# Nanobody design against a putative endonuclease from Paraperlucidibaca

Target sequence: MAVWSVYLLLCHGQRIYTGVSTDVARRVAQHERGTGAKFTRAHTPIALLGTTTCASRGEALRLEHRIKQLSPDAKRALALSWQSGLAPESPSDTPHKHAPPAP

Starting nanobody, numbered sequentially like the target: QVQLQESGGGLVQAGGSLRLSCAASGSISIILRDGWYRQAPGKQRELLASIYSGGDTDYADSVKDRFTISRDNAKNTVYLQINSLKPEDTAVYYCNSRLLLVSGRIESYWGQGTQVTVSS

The two are predicted to dock like this:
């Protein structure tokens, strides 16, 4: 039985994408590849702000619709209210822990 | 925290093959994408192949018929099979992983590189 989740994904340009999935990590990888959505092709992912599980696909779709109507600040507040596993968003936009070795 | 270690490089004759490995160690993370790059002296770093969570792959046109990326999730290791090698494939080969951390952040990690030298 698949478990449907709604997720909030922070993307480049301070944009927040709302989506639904039964495998959020795999869906985030699709966004990373550029095959997830038109929105995330233009604004690459930075962080998963939060997820919440739903009882059904229909419930997830209705929740997604309501969340899409929220302001960015309200989306961030909502993501913070969801379960543990959220962490403070890094202020750095640098994408790696160390520089590639010099040639 | 997370470390990537390439291996499998070396000296090989033109027409030969190598299998490069990139083993990940450290804190548990979800791998979104593994990629292989190379950089020859005086040239820009070039993306060669990517493998994503779920198994999708992409290749640069320059190598799509000769290189194959694969991943063994149980060993946290990504491979690059490089066949029909040419002197112009001589470069340092790097692996890169894009990880979804427990914090929710998406970050890149790079290995130190492994030298591939193709003699004529």
């Amino acid at each position: 039985m698949a478990v449907w989740s709604v997720y909030l994904l922070l993307c480049h340009g301070q944009r927040i994408y709302t989506g639904v999935s039964t495998d959020v990590a795999r869906r985030v990888a699709q966004h990373e590849r550029g095959t997830g959505a038109k929105f995330t092709r233009a604004h690459t992912p930075i962080a998963l702000l939060g997820t919440t599980t739903c009882a059904s696909r229909g419930e997830a779709l209705r929740l997604e619709h309501r969340i899409k109507q929220l302001s960015p600040d309200a989306k961030r507040a909502l993501a913070l209210s969801w379960q543990s596993g959220l962490a403070p968003e890094s202020p750095s936009d640098t994408p790696h822990k160390h520089a590639p070795p010099a040639p | 925290q997370v470390q990537l270690q390439e291996s499998g490089g070396g000296l090989v004759q033109a027409g030969g093959s190598l299998r490069l490995s990139c083993a990940a160690s450290g804190s548990i993370s979800i791998i979104l994408r593994d990629g292989w790059y190379r950089q020859a002296p005086g040239k820009q770093r070039e993306l060669l192949a990517s493998i994503y969570s779920g198994g999708d792959t992409d290749y640069a046109d320059s190598v799509k018929d000769r290189f194959t990326i694969s991943r063994d999730n149980a060993k946290n290791t990504v491979y690059l099979q490089i066949n029909s090698l040419k002197p112009e494939d001589t470069a340092v080969y790097y692996c890169n992983s894009r990880l979804l951390l427990v914090s929710g952040r998406i970050e890149s990690y790079w290995g130190q590189g492994t030298q591939v030298t193709v003699s004529s």

Every structure and effect described here comes from a prediction model, and no binding was measured.

## The CDR3 and CDR1 loops

Problem: What does p.Ser108Asn do in the binder's CDR3?

Solution: Predicted affinity decreases sharply, so the starting design remains the parent. Ser108 has no stable contact with the target, yet with Asn the complex cannot be modelled reliably. The contacts do not explain this.

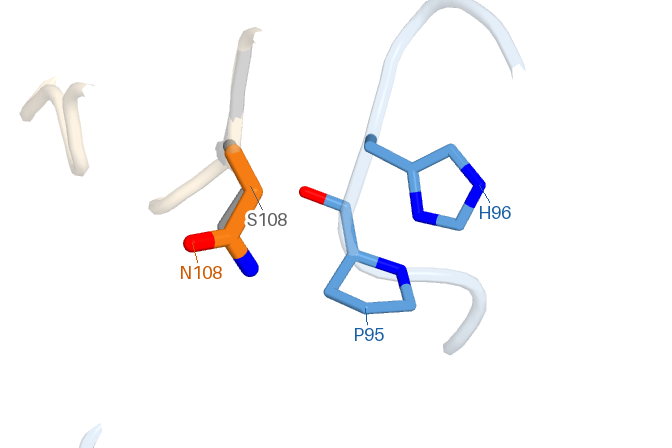
p.Ser108Asn on the parent's pose near target Pro95 and His96, with the old side chain gray, the new one orange and target residues blue. Here and below, any dashes link polar atoms that lie close in one sampled model; some don't hold up in repeat predictions, and the text doesn't count them.

Problem: How does p.Ile30Thr fare in CDR1?

Solution: It is level with the parent by the score and is not kept. Ile30 rests against Ala25 in the target's helix, whereas the smaller, polar Thr only grazes it. Close packing here seems to contribute little.

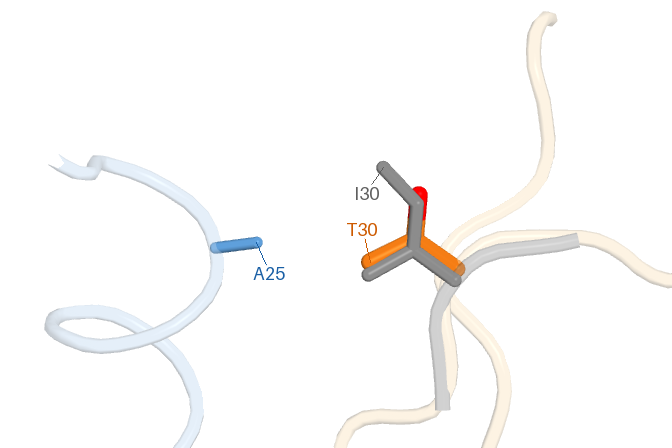
p.Ile30Thr near target Ala25, with the parent overlaid on the new pose.

Problem: What follows from p.Gly104Tyr in CDR3?

Solution: This design is a far poorer predicted binder and is dropped. Gly104 forms a backbone hydrogen bond with Leu48 in a target strand, while the Tyr design has no dependable pose. Glycine allows close approach and unusual backbone angles, which an aromatic residue may prevent.

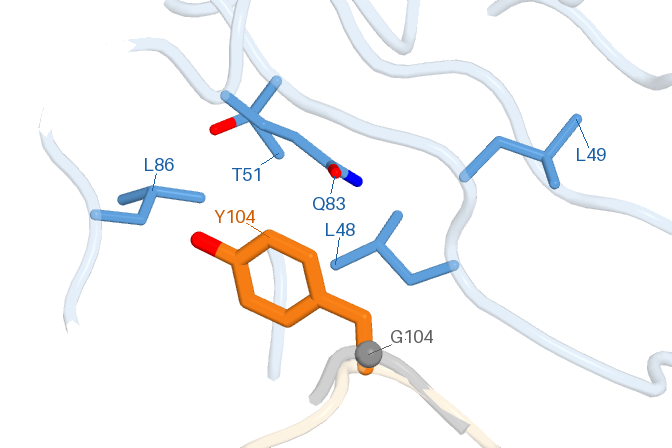
p.Gly104Tyr with target Leu48, Leu49, Thr51, Gln83 and Leu86.

Problem: What about p.Ile30Leu in CDR1?

Solution: It is predicted to destabilize the complex greatly, and Ile30 stays. The parent's contact with target Ala25 gives way to an uncertain pose. Ile and the tolerated Thr both branch at the beta carbon and Leu does not, so shape may matter more than hydrophobicity.

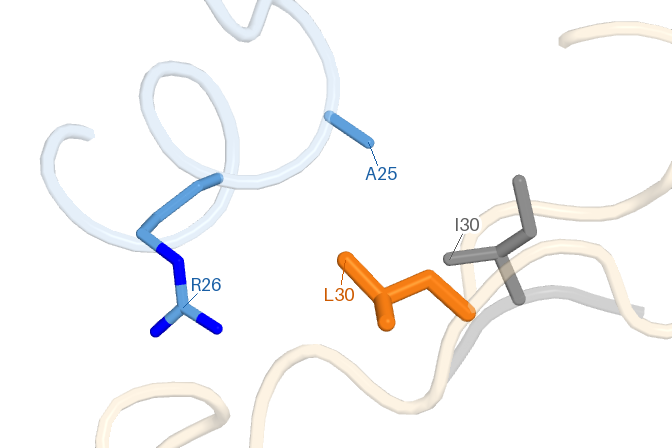
p.Ile30Leu beside target Ala25 and Arg26.

Problem: How does p.Tyr109Leu affect CDR3?

Solution: The design is far inferior by the score and is discarded. Tyr109 makes no lasting target contact, but the Leu design cannot be placed with confidence. The ring might support the loop itself, though the contacts offer no explanation.

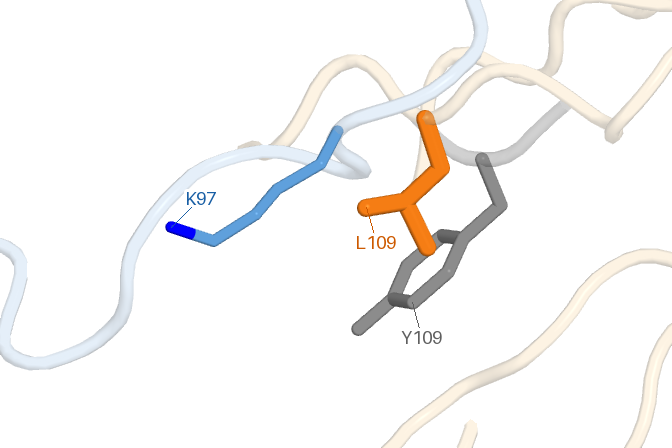
p.Tyr109Leu near target Lys97.

Problem: What happens with p.Leu32Thr in CDR1?

Solution: Predicted affinity decreases, and the parent stands. Leu32 lies against Val28 and Ala29 of the target's helix. Thr keeps the Ala29 contact and hydrogen-bonds to target Glu32, but loses Val28. The new polar bond apparently does not repay the lost hydrophobic packing.

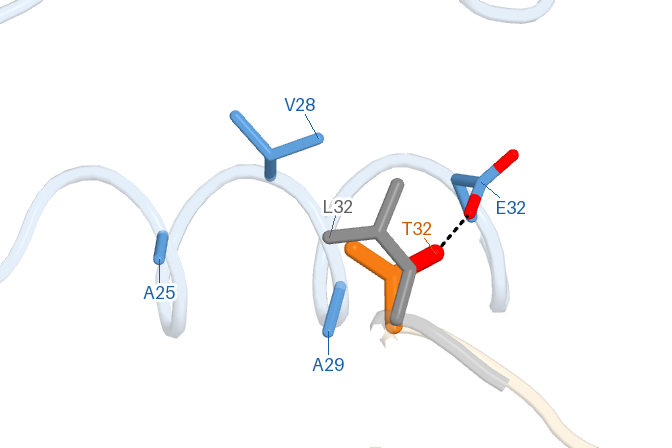
p.Leu32Thr with target Ala25, Val28, Ala29 and Glu32.

Problem: And p.Leu32Phe, at the same position?

Solution: This is a much poorer predicted binder, so Leu32 remains. Where Leu fits against target Val28 and Ala29, Phe yields no reliable pose. Taken with Thr, this suggests that the site needs a nonpolar side chain of about leucine's size.

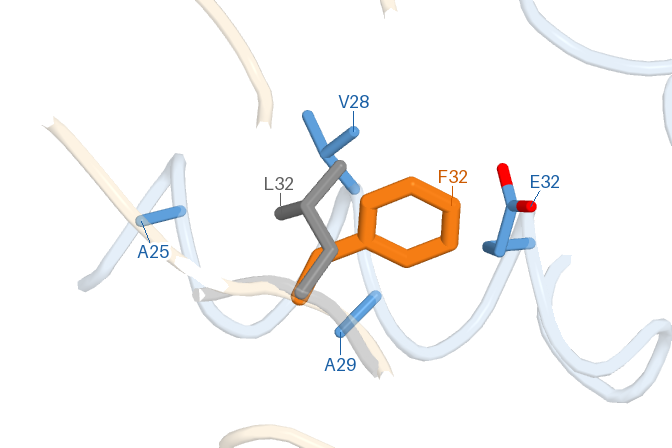
p.Leu32Phe on the parent's pose, near target Ala25, Val28, Ala29 and Glu32.

## The CDR2 and CDR3 loops

Problem: What is the effect of p.Asp58Tyr in CDR2?

Solution: The mutation is predicted to destabilize the complex severely and is left behind. Asp58 forms a salt bridge with Arg33 on the target's helix. Neutral Tyr cannot supply that charge pairing, which may be why its pose is unresolved.

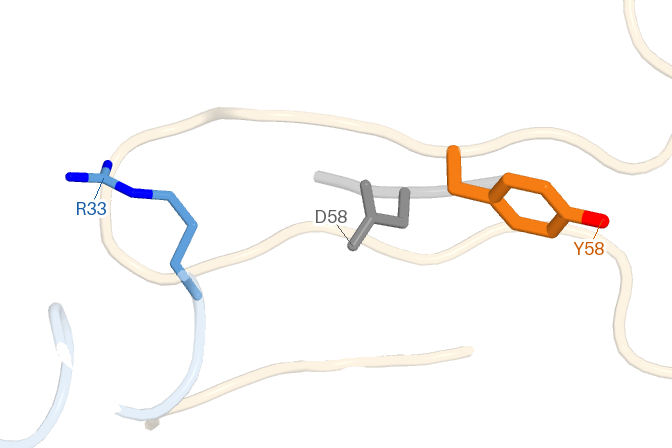
p.Asp58Tyr beside target Arg33.

Problem: How does p.Gly104Met do in CDR3?

Solution: Predicted affinity decreases steeply, and Gly104 stays. The parent's backbone bond to target Leu48 is replaced by an uncertain pose. Met is more flexible than Tyr, so the difficulty may extend beyond rigid rings.

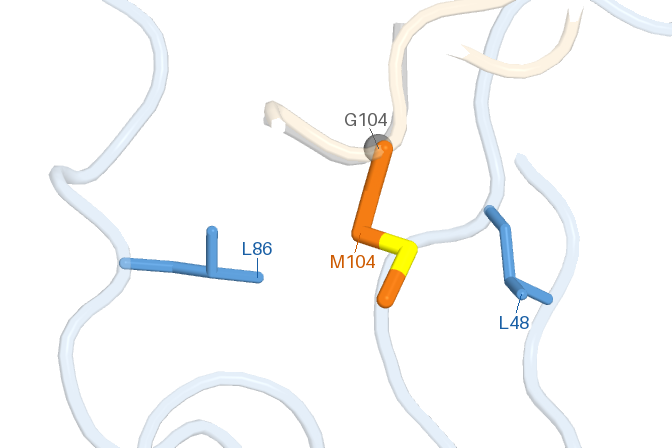
p.Gly104Met near target Leu48 and Leu86.

Problem: What does p.Thr57Ile bring to CDR2?

Solution: The design is superior by the score and becomes the parent. Both Thr and Ile only brush target Arg33. The binder shifts, and its Tyr52 stops packing against target Glu32. These contacts do not account for the gain, though Ile might steady the backbone between the binder's Asp56 and Asp58, which both pair with Arg33.

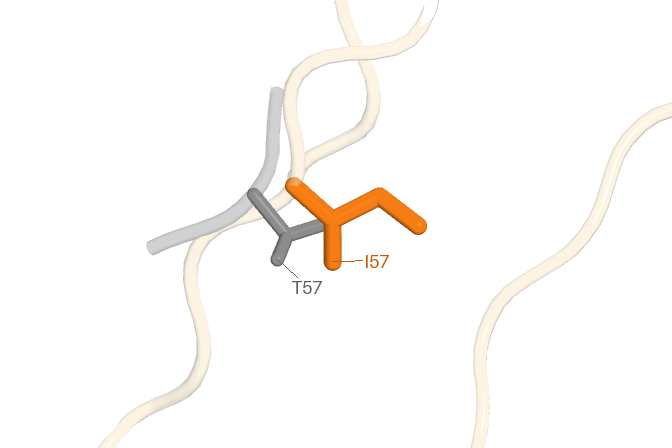
p.Thr57Ile, with no target residue close enough to draw.

Problem: How does p.Leu100Met compare in CDR3?

Solution: It gives a poorer predicted binder and is not adopted. Met packs against target Leu48, as Leu does. The pose moves, and the binder's Arg98 gains packing with target Glu32 and a hydrogen bond to the backbone of target Pro45. Despite these additions, branched Leu may suit this hydrophobic spot better than flexible Met.

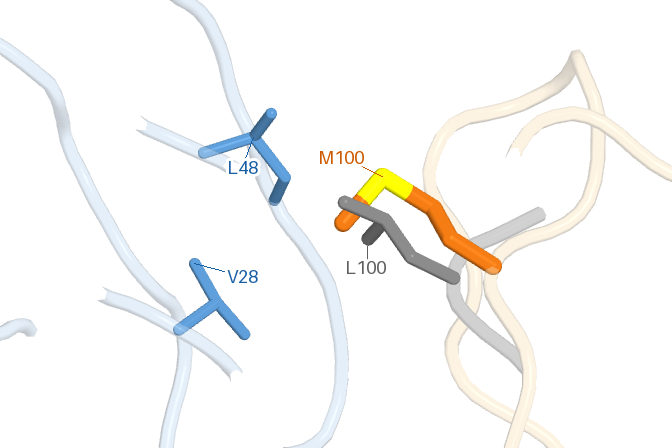
p.Leu100Met near target Val28 and Leu48, with the parent overlaid on the new pose.

Problem: What comes of p.Gly104Glu in CDR3?

Solution: By the score it is far inferior, and the parent is unchanged. No trustworthy pose emerges to preserve glycine's backbone bond with target Leu48. Charged, aromatic and flexible nonpolar replacements have now all fared badly, pointing to a need for glycine's small size or backbone freedom.

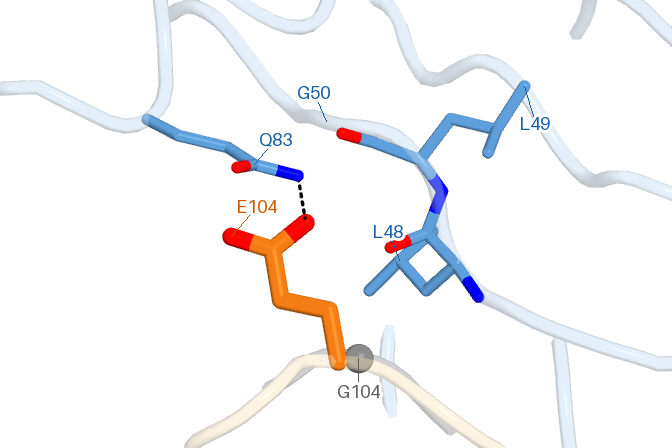
p.Gly104Glu with target Leu48, Leu49, Gly50 and Gln83.

Problem: What does p.Ile106Leu change in CDR3?

Solution: Predicted affinity increases, and this design is the new parent. Leu keeps the packing with target Pro45 and Ile46 and the backbone hydrogen bond to Ile46, but trades Ala47 for Val28. Branching farther from the backbone probably lets it bridge the target's strand and helix. Elsewhere, the binder's Tyr52 takes over from its Leu32 against target Ala29, and its Arg98 gains packing with target Glu32.

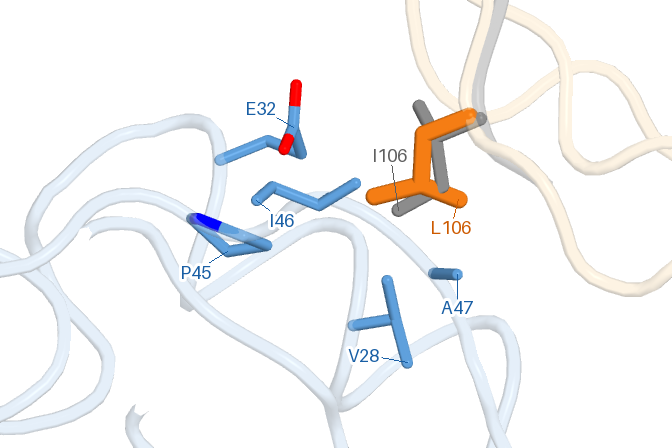
p.Ile106Leu among target Val28, Glu32, Pro45, Ile46 and Ala47.

## Around the target's helix and strand

Problem: How does p.Asp34Gly play out in CDR1?

Solution: Predicted affinity is essentially unchanged, and the mutation is not carried forward. Neither Asp nor Gly holds a contact with the target. The pose shifts and the binder's Arg98 hydrogen-bonds to the backbone of target Pro45, with no evident benefit.

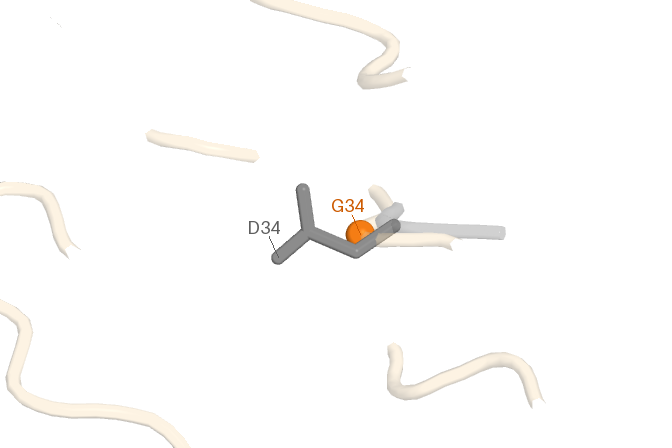
p.Asp34Gly, with no target residue within drawing range.

Problem: What is the result of p.Ser53Leu in CDR2?

Solution: It is predicted to stabilize the complex and joins the parent. Ser only skims target Ala25, Arg26 and Ala29, whereas Leu packs against Ala25 and Arg26. The larger side chain plausibly covers the alanine's methyl group and the nonpolar stem of the arginine. The binder's Leu32 also regains target Ala29, which its Tyr52 gives up.

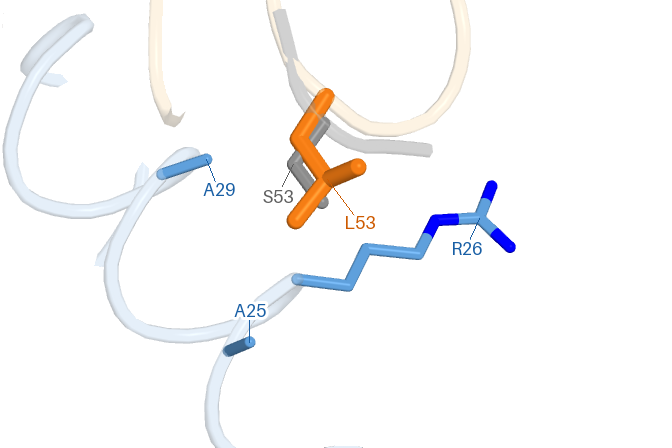
p.Ser53Leu with target Ala25, Arg26 and Ala29.

Problem: Where does p.Gly104Leu in CDR3 lead?

Solution: The design is inferior by the score, so Gly104 is retained. Leu preserves the backbone bond to target Leu48 and adds packing against Leu48 and Gln83, while the binder's Arg98 bonds to the target's Pro45 backbone. A side chain can therefore be accommodated, at least in this parent, but perhaps at a cost in loop strain that outweighs the added contacts.

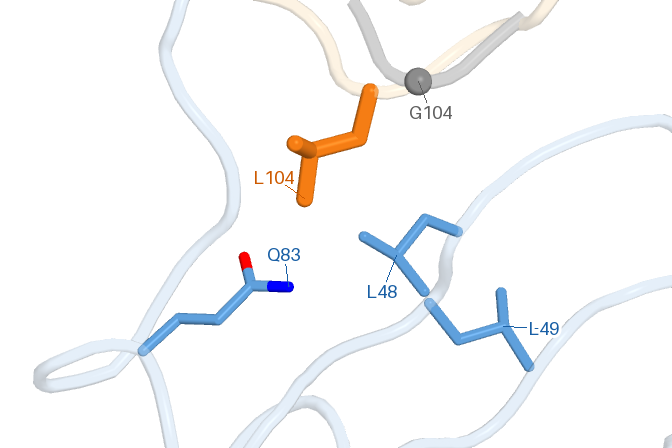
p.Gly104Leu beside target Leu48, Leu49 and Gln83.

Problem: How does p.Gly54Asp behave in CDR2?

Solution: Predicted affinity decreases greatly, and the mutation is set aside. Gly54 lightly touches target Arg26, and Asp grazes both Arg26 and Arg33 without forming a salt bridge. The pose shifts, bringing binder Leu53 onto target Ala29 and binder Leu106 onto target Ala47. The contacts leave the loss unexplained, although the loop may need glycine to turn.

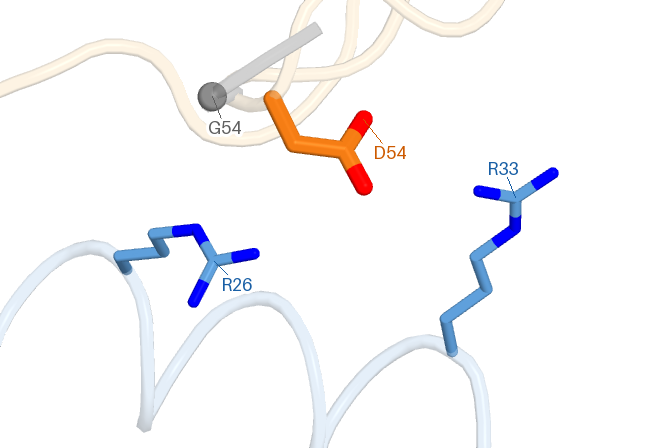
p.Gly54Asp near target Arg26 and Arg33.

Problem: What does p.Leu106His do in CDR3?

Solution: It makes a far poorer predicted binder, and Leu106 stays. Leu packs against target Val28, Pro45 and Ile46 and bonds to the Ile46 backbone, while His gives no dependable pose. A polar ring probably suits this hydrophobic patch less well than either Leu or Ile.

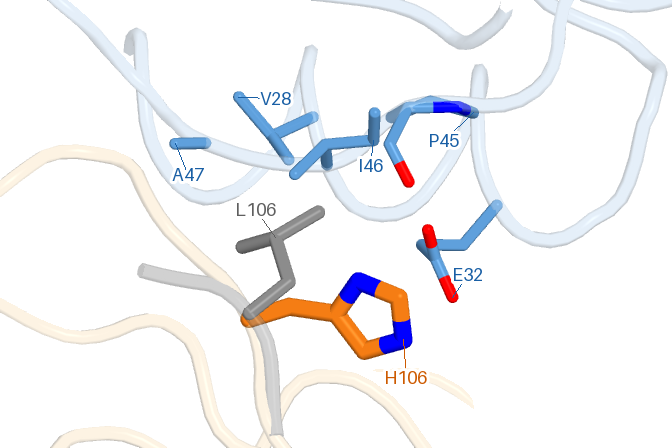
p.Leu106His on the parent's pose, near target Val28, Glu32, Pro45, Ile46 and Ala47.

## The interface as a whole

The best design carries p.Thr57Ile, p.Ile106Leu and p.Ser53Leu. It is a far better predicted binder than the starting nanobody, and its interface is modelled with confidence.

Its sequence: QVQLQESGGGLVQAGGSLRLSCAASGSISIILRDGWYRQAPGKQRELLASIYLGGDIDYADSVKDRFTISRDNAKNTVYLQINSLKPEDTAVYYCNSRLLLVSGRLESYWGQGTQVTVSS

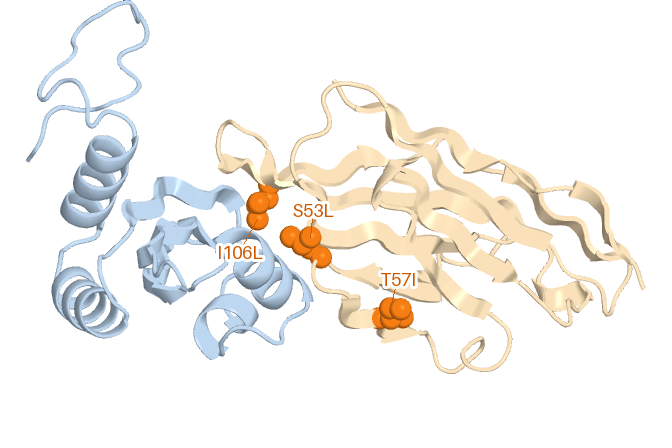
The whole final complex, with the target pale blue, the binder pale orange and the side chains that differ from the start as orange spheres.

Along the target's helix, the predictions favor aliphatic side chains: binder Leu53 against Ala25 and Arg26, and binder Leu32 against Val28 and Ala29. Binder position 30, beside Ala25, accepts beta-branched Ile or Thr. The helix's charges meet opposite ones, with binder Asp56 and Asp58 pairing with Arg33 and binder Arg98 with Glu32. Binder Tyr52 also packs against Arg33, and Ile is preferred to Thr at binder position 57 despite minimal contact.

Along the target's strand, the predictions favor backbone hydrogen bonds from binder Gly104 to Leu48 and from binder Leu106 to Ile46. Leucines supply the packing, with binder Leu100 on Leu48 and binder Leu106 on Val28, Pro45 and Ile46.

In the binder, the predictions argue against replacing Gly54 or Gly104, placing rings at positions 32, 58 or 106, and using Leu at 30, Thr at 32 or Met at 100. They also favor leaving Ser108 and Tyr109 alone, even though neither holds a steady contact with the target.